The target is a site-specific recombinase from Lactobacillaceae, a protein related to the DNA invertase Pin, and the sequence used may represent just one domain.

Target sequence: MAKIGYARVSTRDQNLARQIEQLHDAGVNKIFQEKLSGKNADRPQLKAMLDYIRDDDEVVVLSLDRLGRNSHDLTDIIETIRHRGAQLNVLNLPSFASIEDPNLRNW

The starting binder is a 79-residue miniprotein: LSARLRRRAAFEVVRELPRHLRRRARHNLRILLTMLGVEIGFPPAGEGADEPLPADFNEHMRMMFALFARRVRRLARQQ

Here is the predicted structure of the unmutated complex.
Amino acid sequence: MAKIGYARVSTRDQNLARQIEQLHDAGVNKIFQEKLSGKNADRPQLKAMLDYIRDDDEVVVLSLDRLGRNSHDLTDIIETIRHRGAQLNVLNLPSFASIEDPNLRNW
Amino acid sequence: LSARLRRRAAFEVVRELPRHLRRRARHNLRILLTMLGVEIGFPPAGEGADEPLPADFNEHMRMMFALFARRVRRLARQQ
């Protein structure tokens, strides 16, 4: 079981360093990172990450818009992650673990 | 949490969204359900699914997840 981060930026970047710091704070061990110029839509590090992940791994991203560029792309990527048996943790979204928490069931 | 309760909570969240968000709610709902592992029986991505994500996408997804979480907690208390 590994925590695997994915980071993506499109410009000069205090934002990339911040993303990496936040991923490390979440306990991520390995980060696939991309710097996209405006001309190139290819995402080789995303493809490498998807080939790397295994059953019981956790993929960590700061926000969904780092992971995909449109709704169609996002659903395809998320389905791929789930098909590999991995979990997706999006740091800027409320944790679904709290929903499944026995204490929350008793509220 | 049963898949039926998750699905019900997700659709109720869509119904509670402001009007301008409701037009985009279909795609955001599909993303939410995909993350939850809930099989959805409607067609693949519809009109607008290939358009770039709007600038306020992250905020809208956070709002949907917060409403979803509140709705799930409410439904769980009714049991």
């Amino acid at each position: 079981m590994a925590k695997i981060g994915y980071a993506r930026v499109s410009t000069r970047d205090q934002n990339l360093a911040r993303q990496i710091e936040q991923l490390h704070d979440a306990g991520v061990n390995k980060i696939f990172q991309e710097k996209l110029s405006g001309k190139n839509a290819d995402r080789p590090q995303l493809k490498a990450m998807l080939d790397y992940i295994r059953d019981d791994d956790e993929v960590v991203v700061l926000s969904l818009d780092r992971l995909g560029r449109n709704s169609h792309d996002l659903t395809d990527i998320i389905e791929t992650i789930r098909h590999r048996g991995a979990q997706l943790n999006v740091l800027n979204l409320p944790s679904f673990a709290s929903i499944e928490d026995p204490n929350l069931r008793n509220w | 949490l049963s898949a039926r309760l998750r699905r019900r909570a997700a659709f109720e969240v869509v119904r509670e969204l402001p009007r301008h968000l409701r037009r985009r709610a279909r795609h955001n709902l599909r993303i939410l359900l995909t993350m939850l592992g809930v099989e959805i029986g409607f067609p693949p991505a519809g009109e607008g699914a290939d358009e770039p994500l709007p600038a306020d996408f992250n905020e809208h997804m956070r709002m949907m997840f917060a409403l979803f979480a509140r709705r799930v907690r409410r439904l769980a208390r009714q049991q």

The site combines hydrophobic target residues, including L64, L74, I78, L93, F96 and I99, with a polar stretch from D65 to H72. The binder meets it with its second and third helices and the loop between them. All structures and binding effects described here come from computation, and none has been measured. Each mutant is built on the current lead, initially the starting binder, and compared with it.

What happens with M to S at position 35 and A to N at position 49? Binder M35 lies against target L64 and I78, while A49 makes backbone hydrogen bonds with target S71 and H72.

Prediction: The pair is computed to be strongly unfavorable. N49 still bonds to both partners, but S35 no longer reaches target L64. A short, polar serine probably leaves this hydrophobic patch underfilled, though N49 may share the blame.

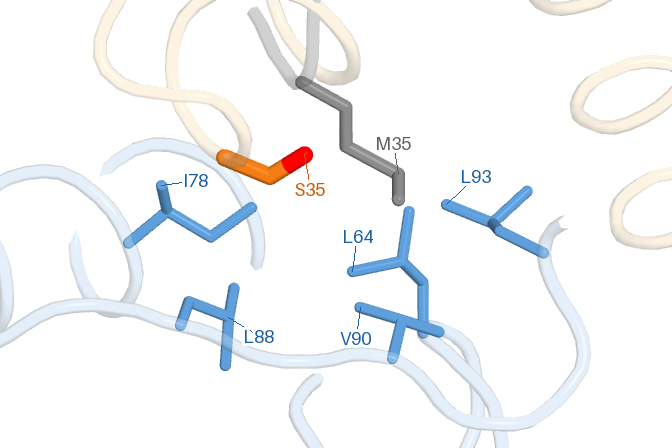
M to S at position 35 near target L64 and I78, with the old side chain gray, the new one orange and target residues blue. Only one of the repeated predictions is pictured each time, with dashes for its possible hydrogen bonds; a bond that most other predictions lack is treated as absent in the text.

How does L to F at position 53 fare? This loop leucine touches target D65, R69, N70 and L74 and shares a backbone hydrogen bond with R69.

Prediction: The substitution is predicted to be tolerated, without displacing the lead. The ring adds target G68 and S71, but the backbone bond disappears and binder F57 loses target L74. Gains and losses plausibly cancel.

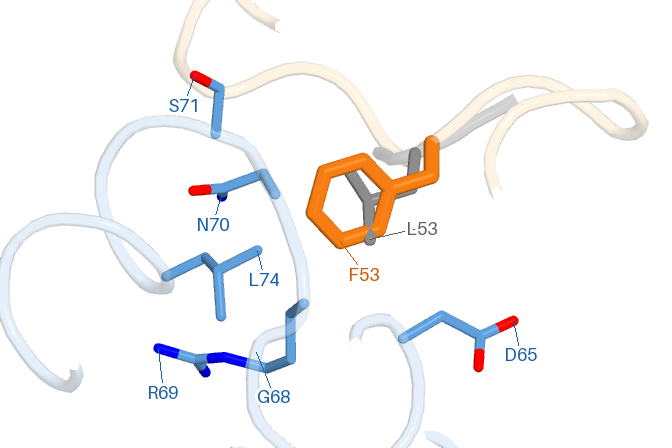
L to F at position 53 beside target D65, R69, N70 and L74.

What about F to L at position 57 with N to T at position 58? In the third helix, F57 rests on target L64 and L74, and N58 hydrogen-bonds to target D65.

Prediction: The effect is computed to be neutral. L57 keeps only target L64, while T58 bonds to target N92 instead of D65. This region seems to accept a smaller hydrophobe paired with another compact polar residue.

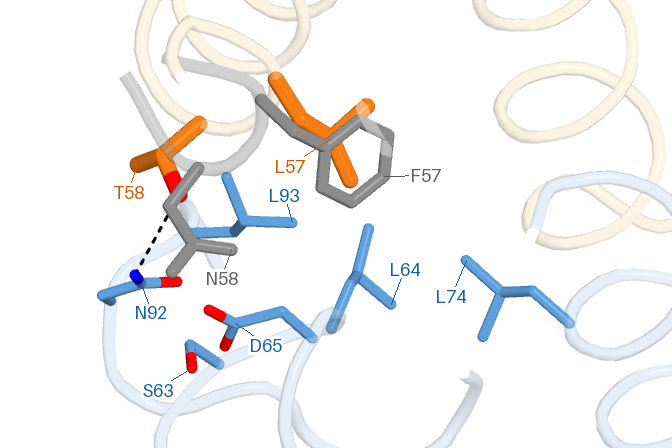
F to L at position 57 and N to T at position 58, near target L64, D65, L74 and N92.

Does it matter if the binder takes L to Q at position 1 and V to I at position 72? Its L1 has no lasting contact, and its V72 touches target I99.

Prediction: Both are predicted to be tolerated together, with no gain. Q1 stays free, and I72 shifts to target L104, apparently trading one hydrophobic partner for another.

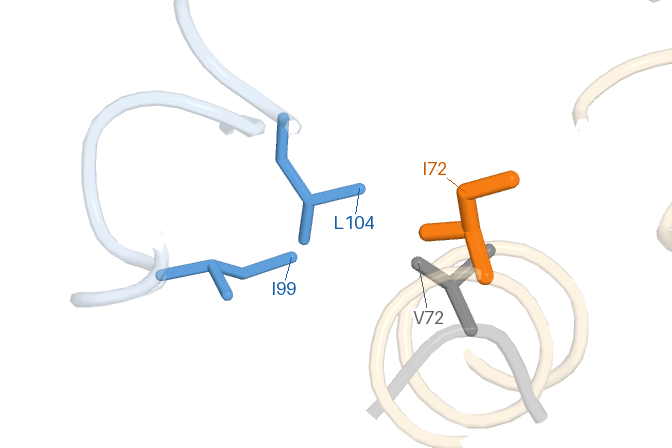
V to I at position 72 near target I99 and L104.

What follows from E to Q at position 51 and L to W at position 53? E51 only grazes target R69 and N70, while L53 nestles among target D65, R69, N70 and L74.

Prediction: This mutant is computed to be neutral. Q51 stays peripheral. W53 covers the same residues as phenylalanine and hydrogen-bonds to the backbone of target G68, but the R69 backbone bond goes. There seems to be room for a large ring, with little reward for its size.

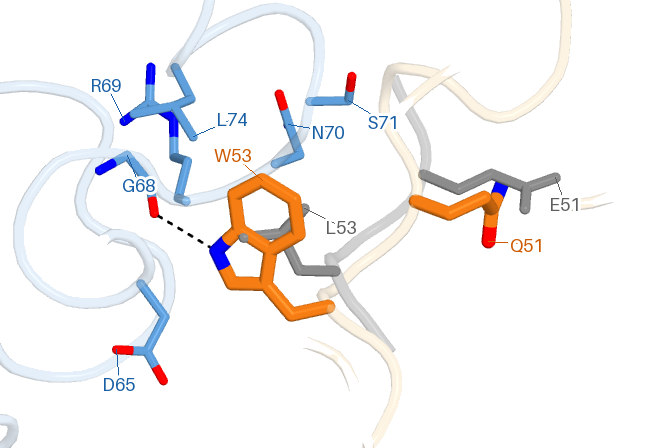
E to Q at position 51 and L to W at position 53, beside target G68, R69 and N70.

Suppose E to R at position 39 accompanies L to F at position 53? E39 is a loop residue with no persistent partner, and L53 contacts target D65, R69, N70 and L74.

Prediction: The combination is predicted to be advantageous and becomes the current lead. F53 again adds target G68 and S71, and binder L36 reaches target W107. Since F53 alone was neutral, R39 or the pairing appears responsible. R39 makes no stable contact, so a benefit from reversing the charge is only an inference.

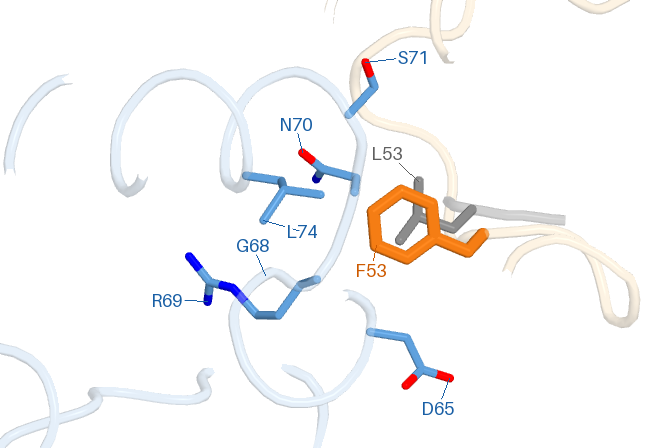
L to F at position 53 among target D65, G68, R69, N70, S71 and L74.

How does the loop respond to A to N at position 49 and D to N at position 50? A49 bonds through its backbone to target S71 and H72, and D50 bonds to target N70 and H72.

Prediction: The result is computed to be unfavorable. The backbone bonds survive, but N50 lacks the bond to target H72. That loss need not be the cause, since N49 could also disturb the loop's preferred shape.

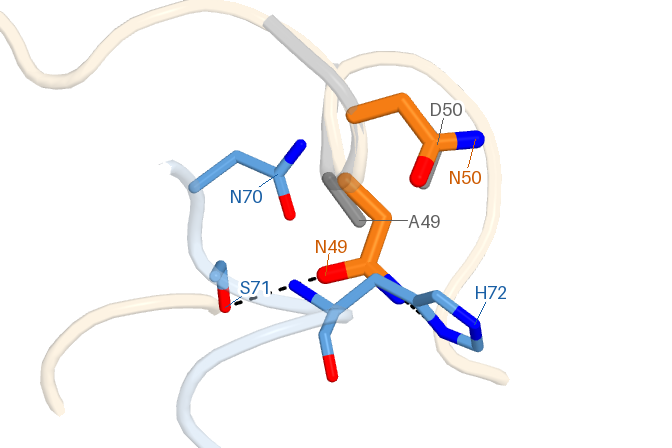
A to N at position 49 and D to N at position 50, facing target N70, S71 and H72.

What do N to Y at position 58 and M to Y at position 61 bring? N58 hydrogen-bonds to target D65, and M61 leans on target L64.

Prediction: They are predicted to be severely damaging. Y58 gains contacts with target S63, L64 and L93 and backbone bonds to L64 and D65. However, Y61 leaves target L64 for L93, and binder F57 and F65 each lose a partner. Two bulky rings probably crowd the helix's fit, despite the added contacts.

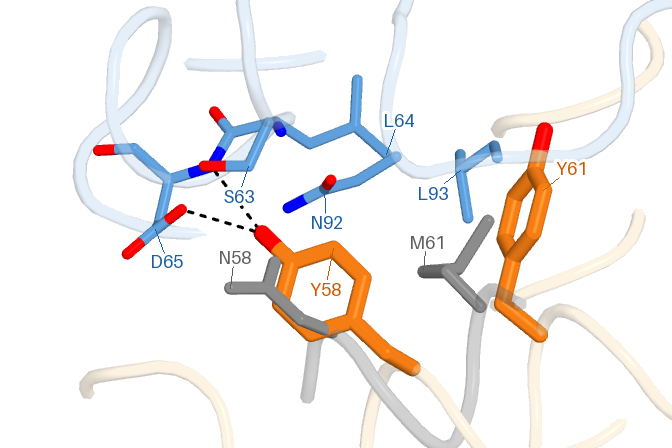
N to Y at position 58 and M to Y at position 61, near target L64, D65 and L93.

And F to I at position 53 with A to R at position 66? F53 spans target D65, G68 through S71, and L74, whereas A66 just brushes target P94.

Prediction: This pair is computed to be highly unfavorable. No reliable bound arrangement emerges, so contacts cannot explain it. Isoleucine's branching next to the backbone may fit poorly where leucine and rings are accepted, or arginine may be too large near target P94.

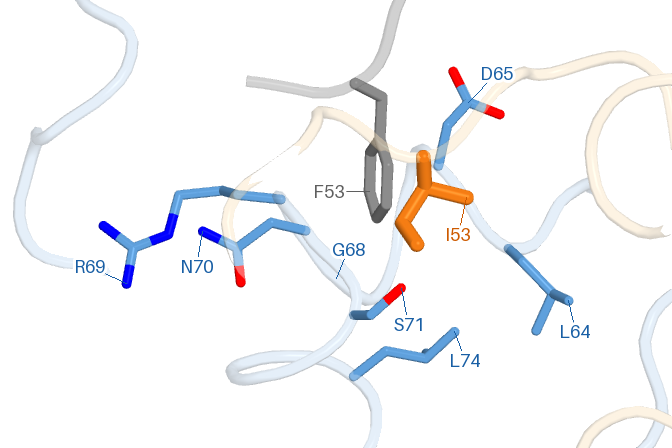
F to I at position 53, with target D65, R69, N70 and L74.

What is the effect of L to E at position 21 and T to A at position 34? Both lie in the second helix, where L21 has no regular target partner and T34 meets target T75, I78 and E79.

Prediction: The mutant is computed to be favorable and takes over as lead. E21 remains unengaged, and A34 touches the target only lightly. Elsewhere, binder M35 gains target F96, and binder R6 forms a salt bridge with target E100. Alanine may stabilize the helix or let it settle, and glutamate may suit an exposed position, but their contributions cannot be separated.

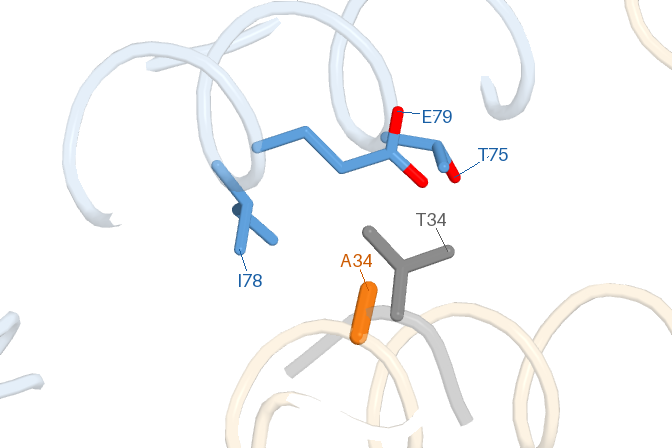
T to A at position 34 opposite target T75, I78 and E79.

What comes of R to Q at position 73 and A to S at position 76? Binder R73 skims target S98 and I99, and A76 has no consistent contact.

Prediction: They are predicted to be tolerated, and the lead stands. Q73 skims the same residues and S76 stays free, suggesting that this end of the helix contributes little.

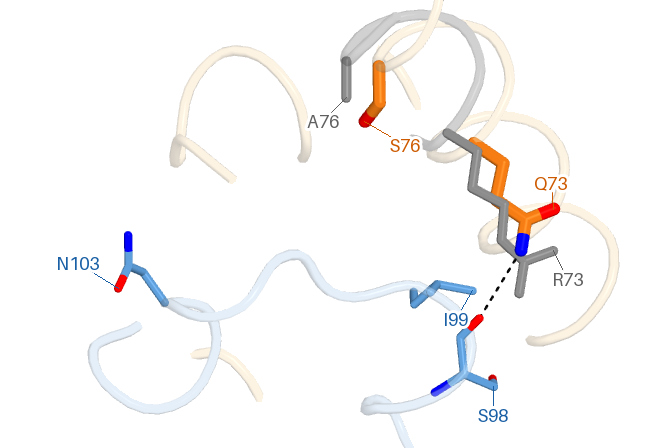
R to Q at position 73 and A to S at position 76, near target S98 and I99.

How about L to I at position 32 and F to Y at position 65? L32 lightly touches target F96, while F65 sits against target L93, P94, F96 and I99.

Prediction: The computed effect is neutral. I32 meets target F96 more firmly, and Y65 keeps all these neighbors. The ring probably does the work, as the added hydroxyl finds no bonding partner on the target.

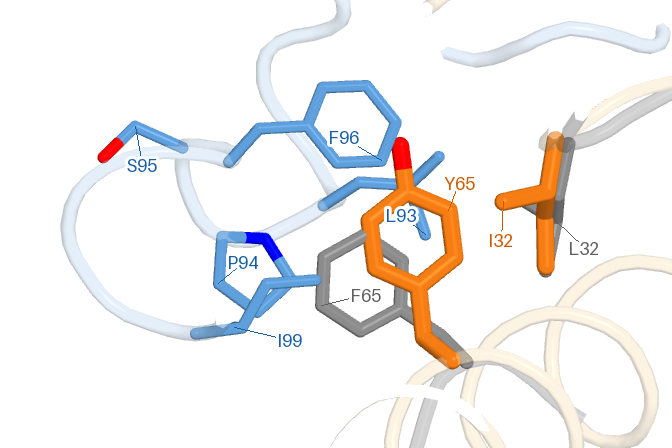
L to I at position 32 and F to Y at position 65, around target P94, F96 and I99.

Where do A to L at position 34 and D to T at position 50 leave the design? A34 is in faint contact with target T75, I78 and R82, and D50 bonds to target N70 and H72.

Prediction: The pair is predicted to be tolerated, with no advantage. L34 lies against target T75, I78 and E79, and T50 keeps the N70 bond while simply touching H72. Position 34 evidently has room for bulk without needing it.

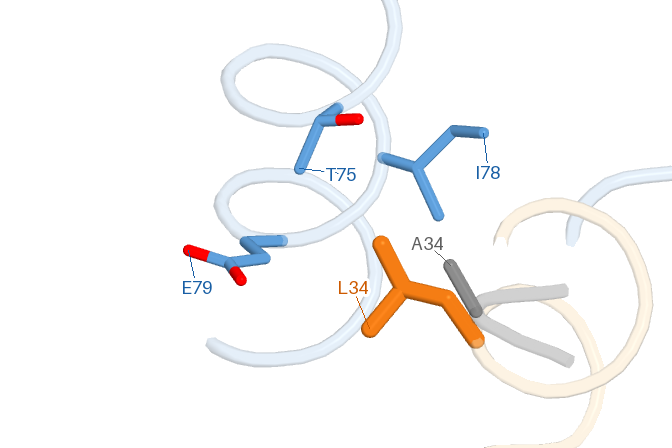
A to L at position 34 facing target T75, I78 and E79.

What does A to P at position 49 do alone? The alanine's backbone pairs with target S71 and H72.

Prediction: Proline is predicted to be damaging. Those backbone bonds persist, although binder D50 loses its bond to target H72. The rigid ring may strain the loop, which a list of contacts would not reveal.

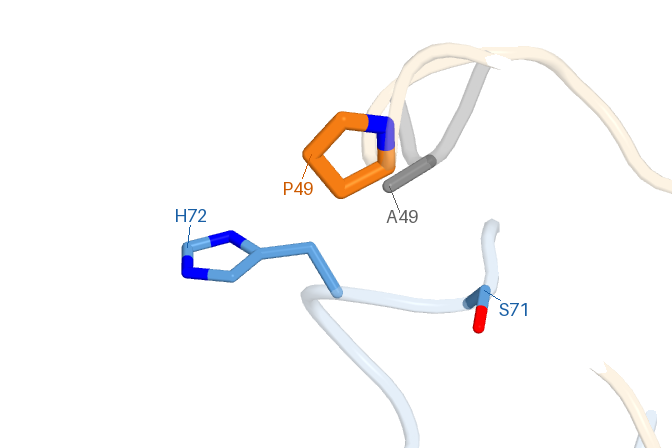
A to P at position 49 beside target S71 and H72.

What about D to G at position 50? The aspartate bonds to target H72 with its side chain and to target N70 with its backbone.

Prediction: The substitution is computed to be neutral. G50 keeps only the backbone bond, so the H72 bond appears dispensable. Its loss therefore seems unlikely to explain the setbacks in the mutants carrying N49 or P49.

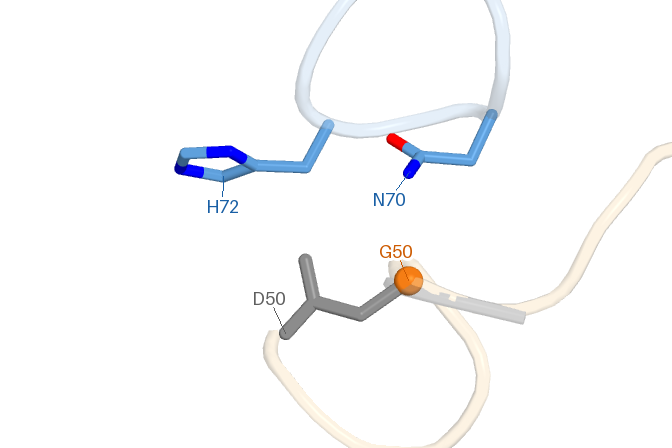
D to G at position 50 near target N70 and H72.

How does D to S at position 50 compare? Again, the starting point is an aspartate bonded to target N70 and H72.

Prediction: Serine is predicted to be tolerated, leaving the lead unchanged. It too retains only the N70 bond, supporting the idea that the backbone matters most here.

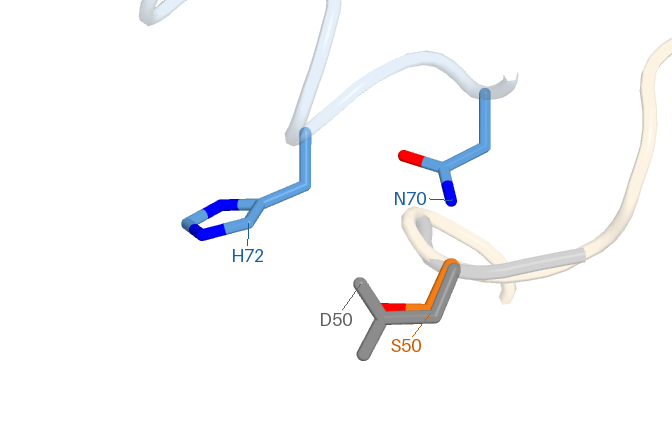
D to S at position 50 next to target N70 and H72.

What happens with P to G at position 44? This proline lies in the binder's long loop and makes no sustained target contact.

Prediction: Glycine is computed to be favorable, and this mutant becomes the lead. G44 also stays clear of the target, but binder R39 gains a salt bridge with target E79, and binder N58 a hydrogen bond to target N92. The effect seems indirect, perhaps because a more flexible loop lets other residues settle.

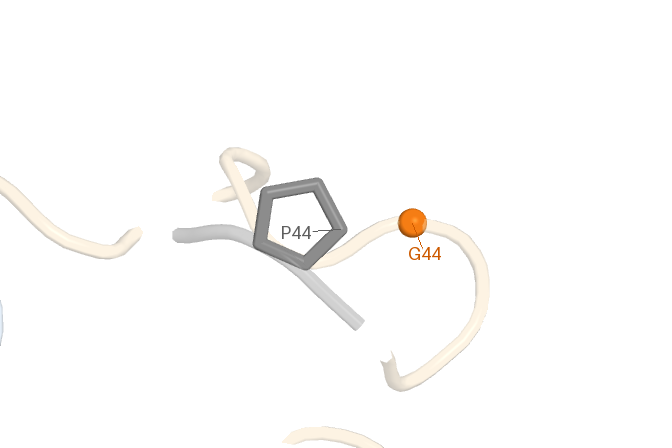
P to G at position 44, with the old binder overlaid on the new pose and no target residue close enough to show.

What results from N to Q at position 58 and A to L at position 69? Binder N58 hydrogen-bonds to target D65 and N92, and binder A69 touches target I99.

Prediction: The pair is predicted to be damaging. Q58 loses both bonds and rests on target S63, while L69 leaves target I99 and only grazes W107. Either side chain may be too long for its place along the helix.

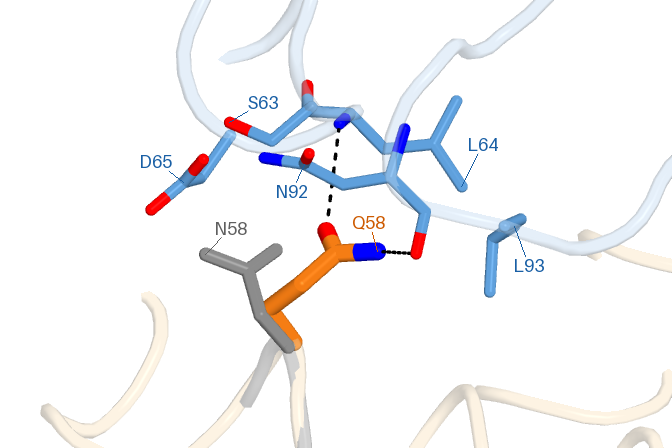
N to Q at position 58 near target S63, D65 and N92.

How does F to H at position 65 turn out? In the current lead, this ring contacts target P94, F96 and I99.

Prediction: The computed outcome is essentially unchanged, so the lead stays. H65 keeps target P94 and F96, loses I99 and hydrogen-bonds to the P94 backbone. The new bond may offset the reduced hydrophobic contact.

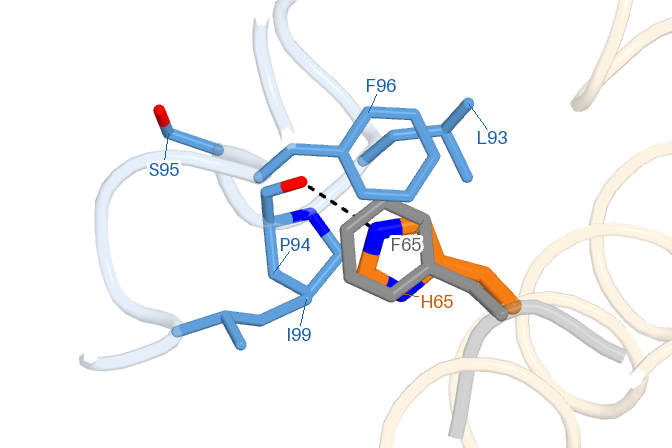
F to H at position 65 beside target P94, F96 and I99.

The best design overall is predicted to bind far better than the starting binder, with a confidently modelled interface. It carries L to E at position 21, T to A at position 34, E to R at position 39, P to G at position 44 and L to F at position 53.

Final sequence: LSARLRRRAAFEVVRELPRHERRRARHNLRILLAMLGVRIGFPGAGEGADEPFPADFNEHMRMMFALFARRVRRLARQQ

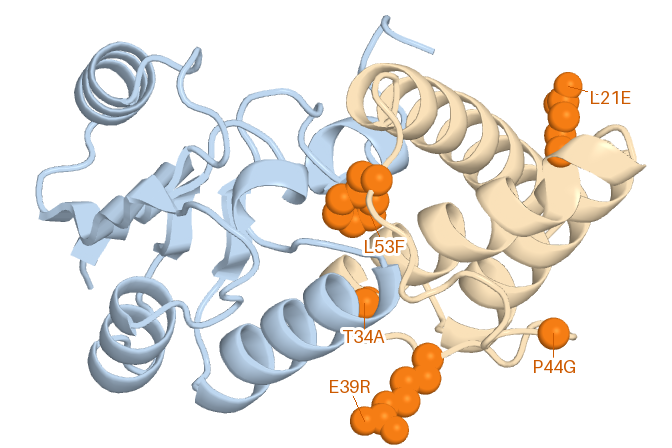
The final complex, with the target pale blue, the binder pale orange and side chains that differ from the start as orange spheres.

For this target, the predictions favor hydrophobic coverage of L64, L74, I78 and F96, supplied by binder I31, M35, L36, F57 and M61. At binder position 65, a ring suits target P94 and F96, whether phenylalanine, tyrosine or histidine. Position 53 accepts leucine or a large aromatic, while position 58 appears to prefer a compact hydrogen-bonding residue near target D65 and N92.

Along target N70 to H72, the predictions favor backbone hydrogen bonds, with alanine at binder position 49 and considerable freedom at 50. They also favor glycine over proline at 44 and support arginine at 39, near target E79.

Proline at binder position 49 is the clearest thing to avoid. Serine at 35, asparagine at 49, isoleucine at 53 and larger residues at 58, 61, 66 and 69 also warrant caution, although each was tested only alongside another substitution.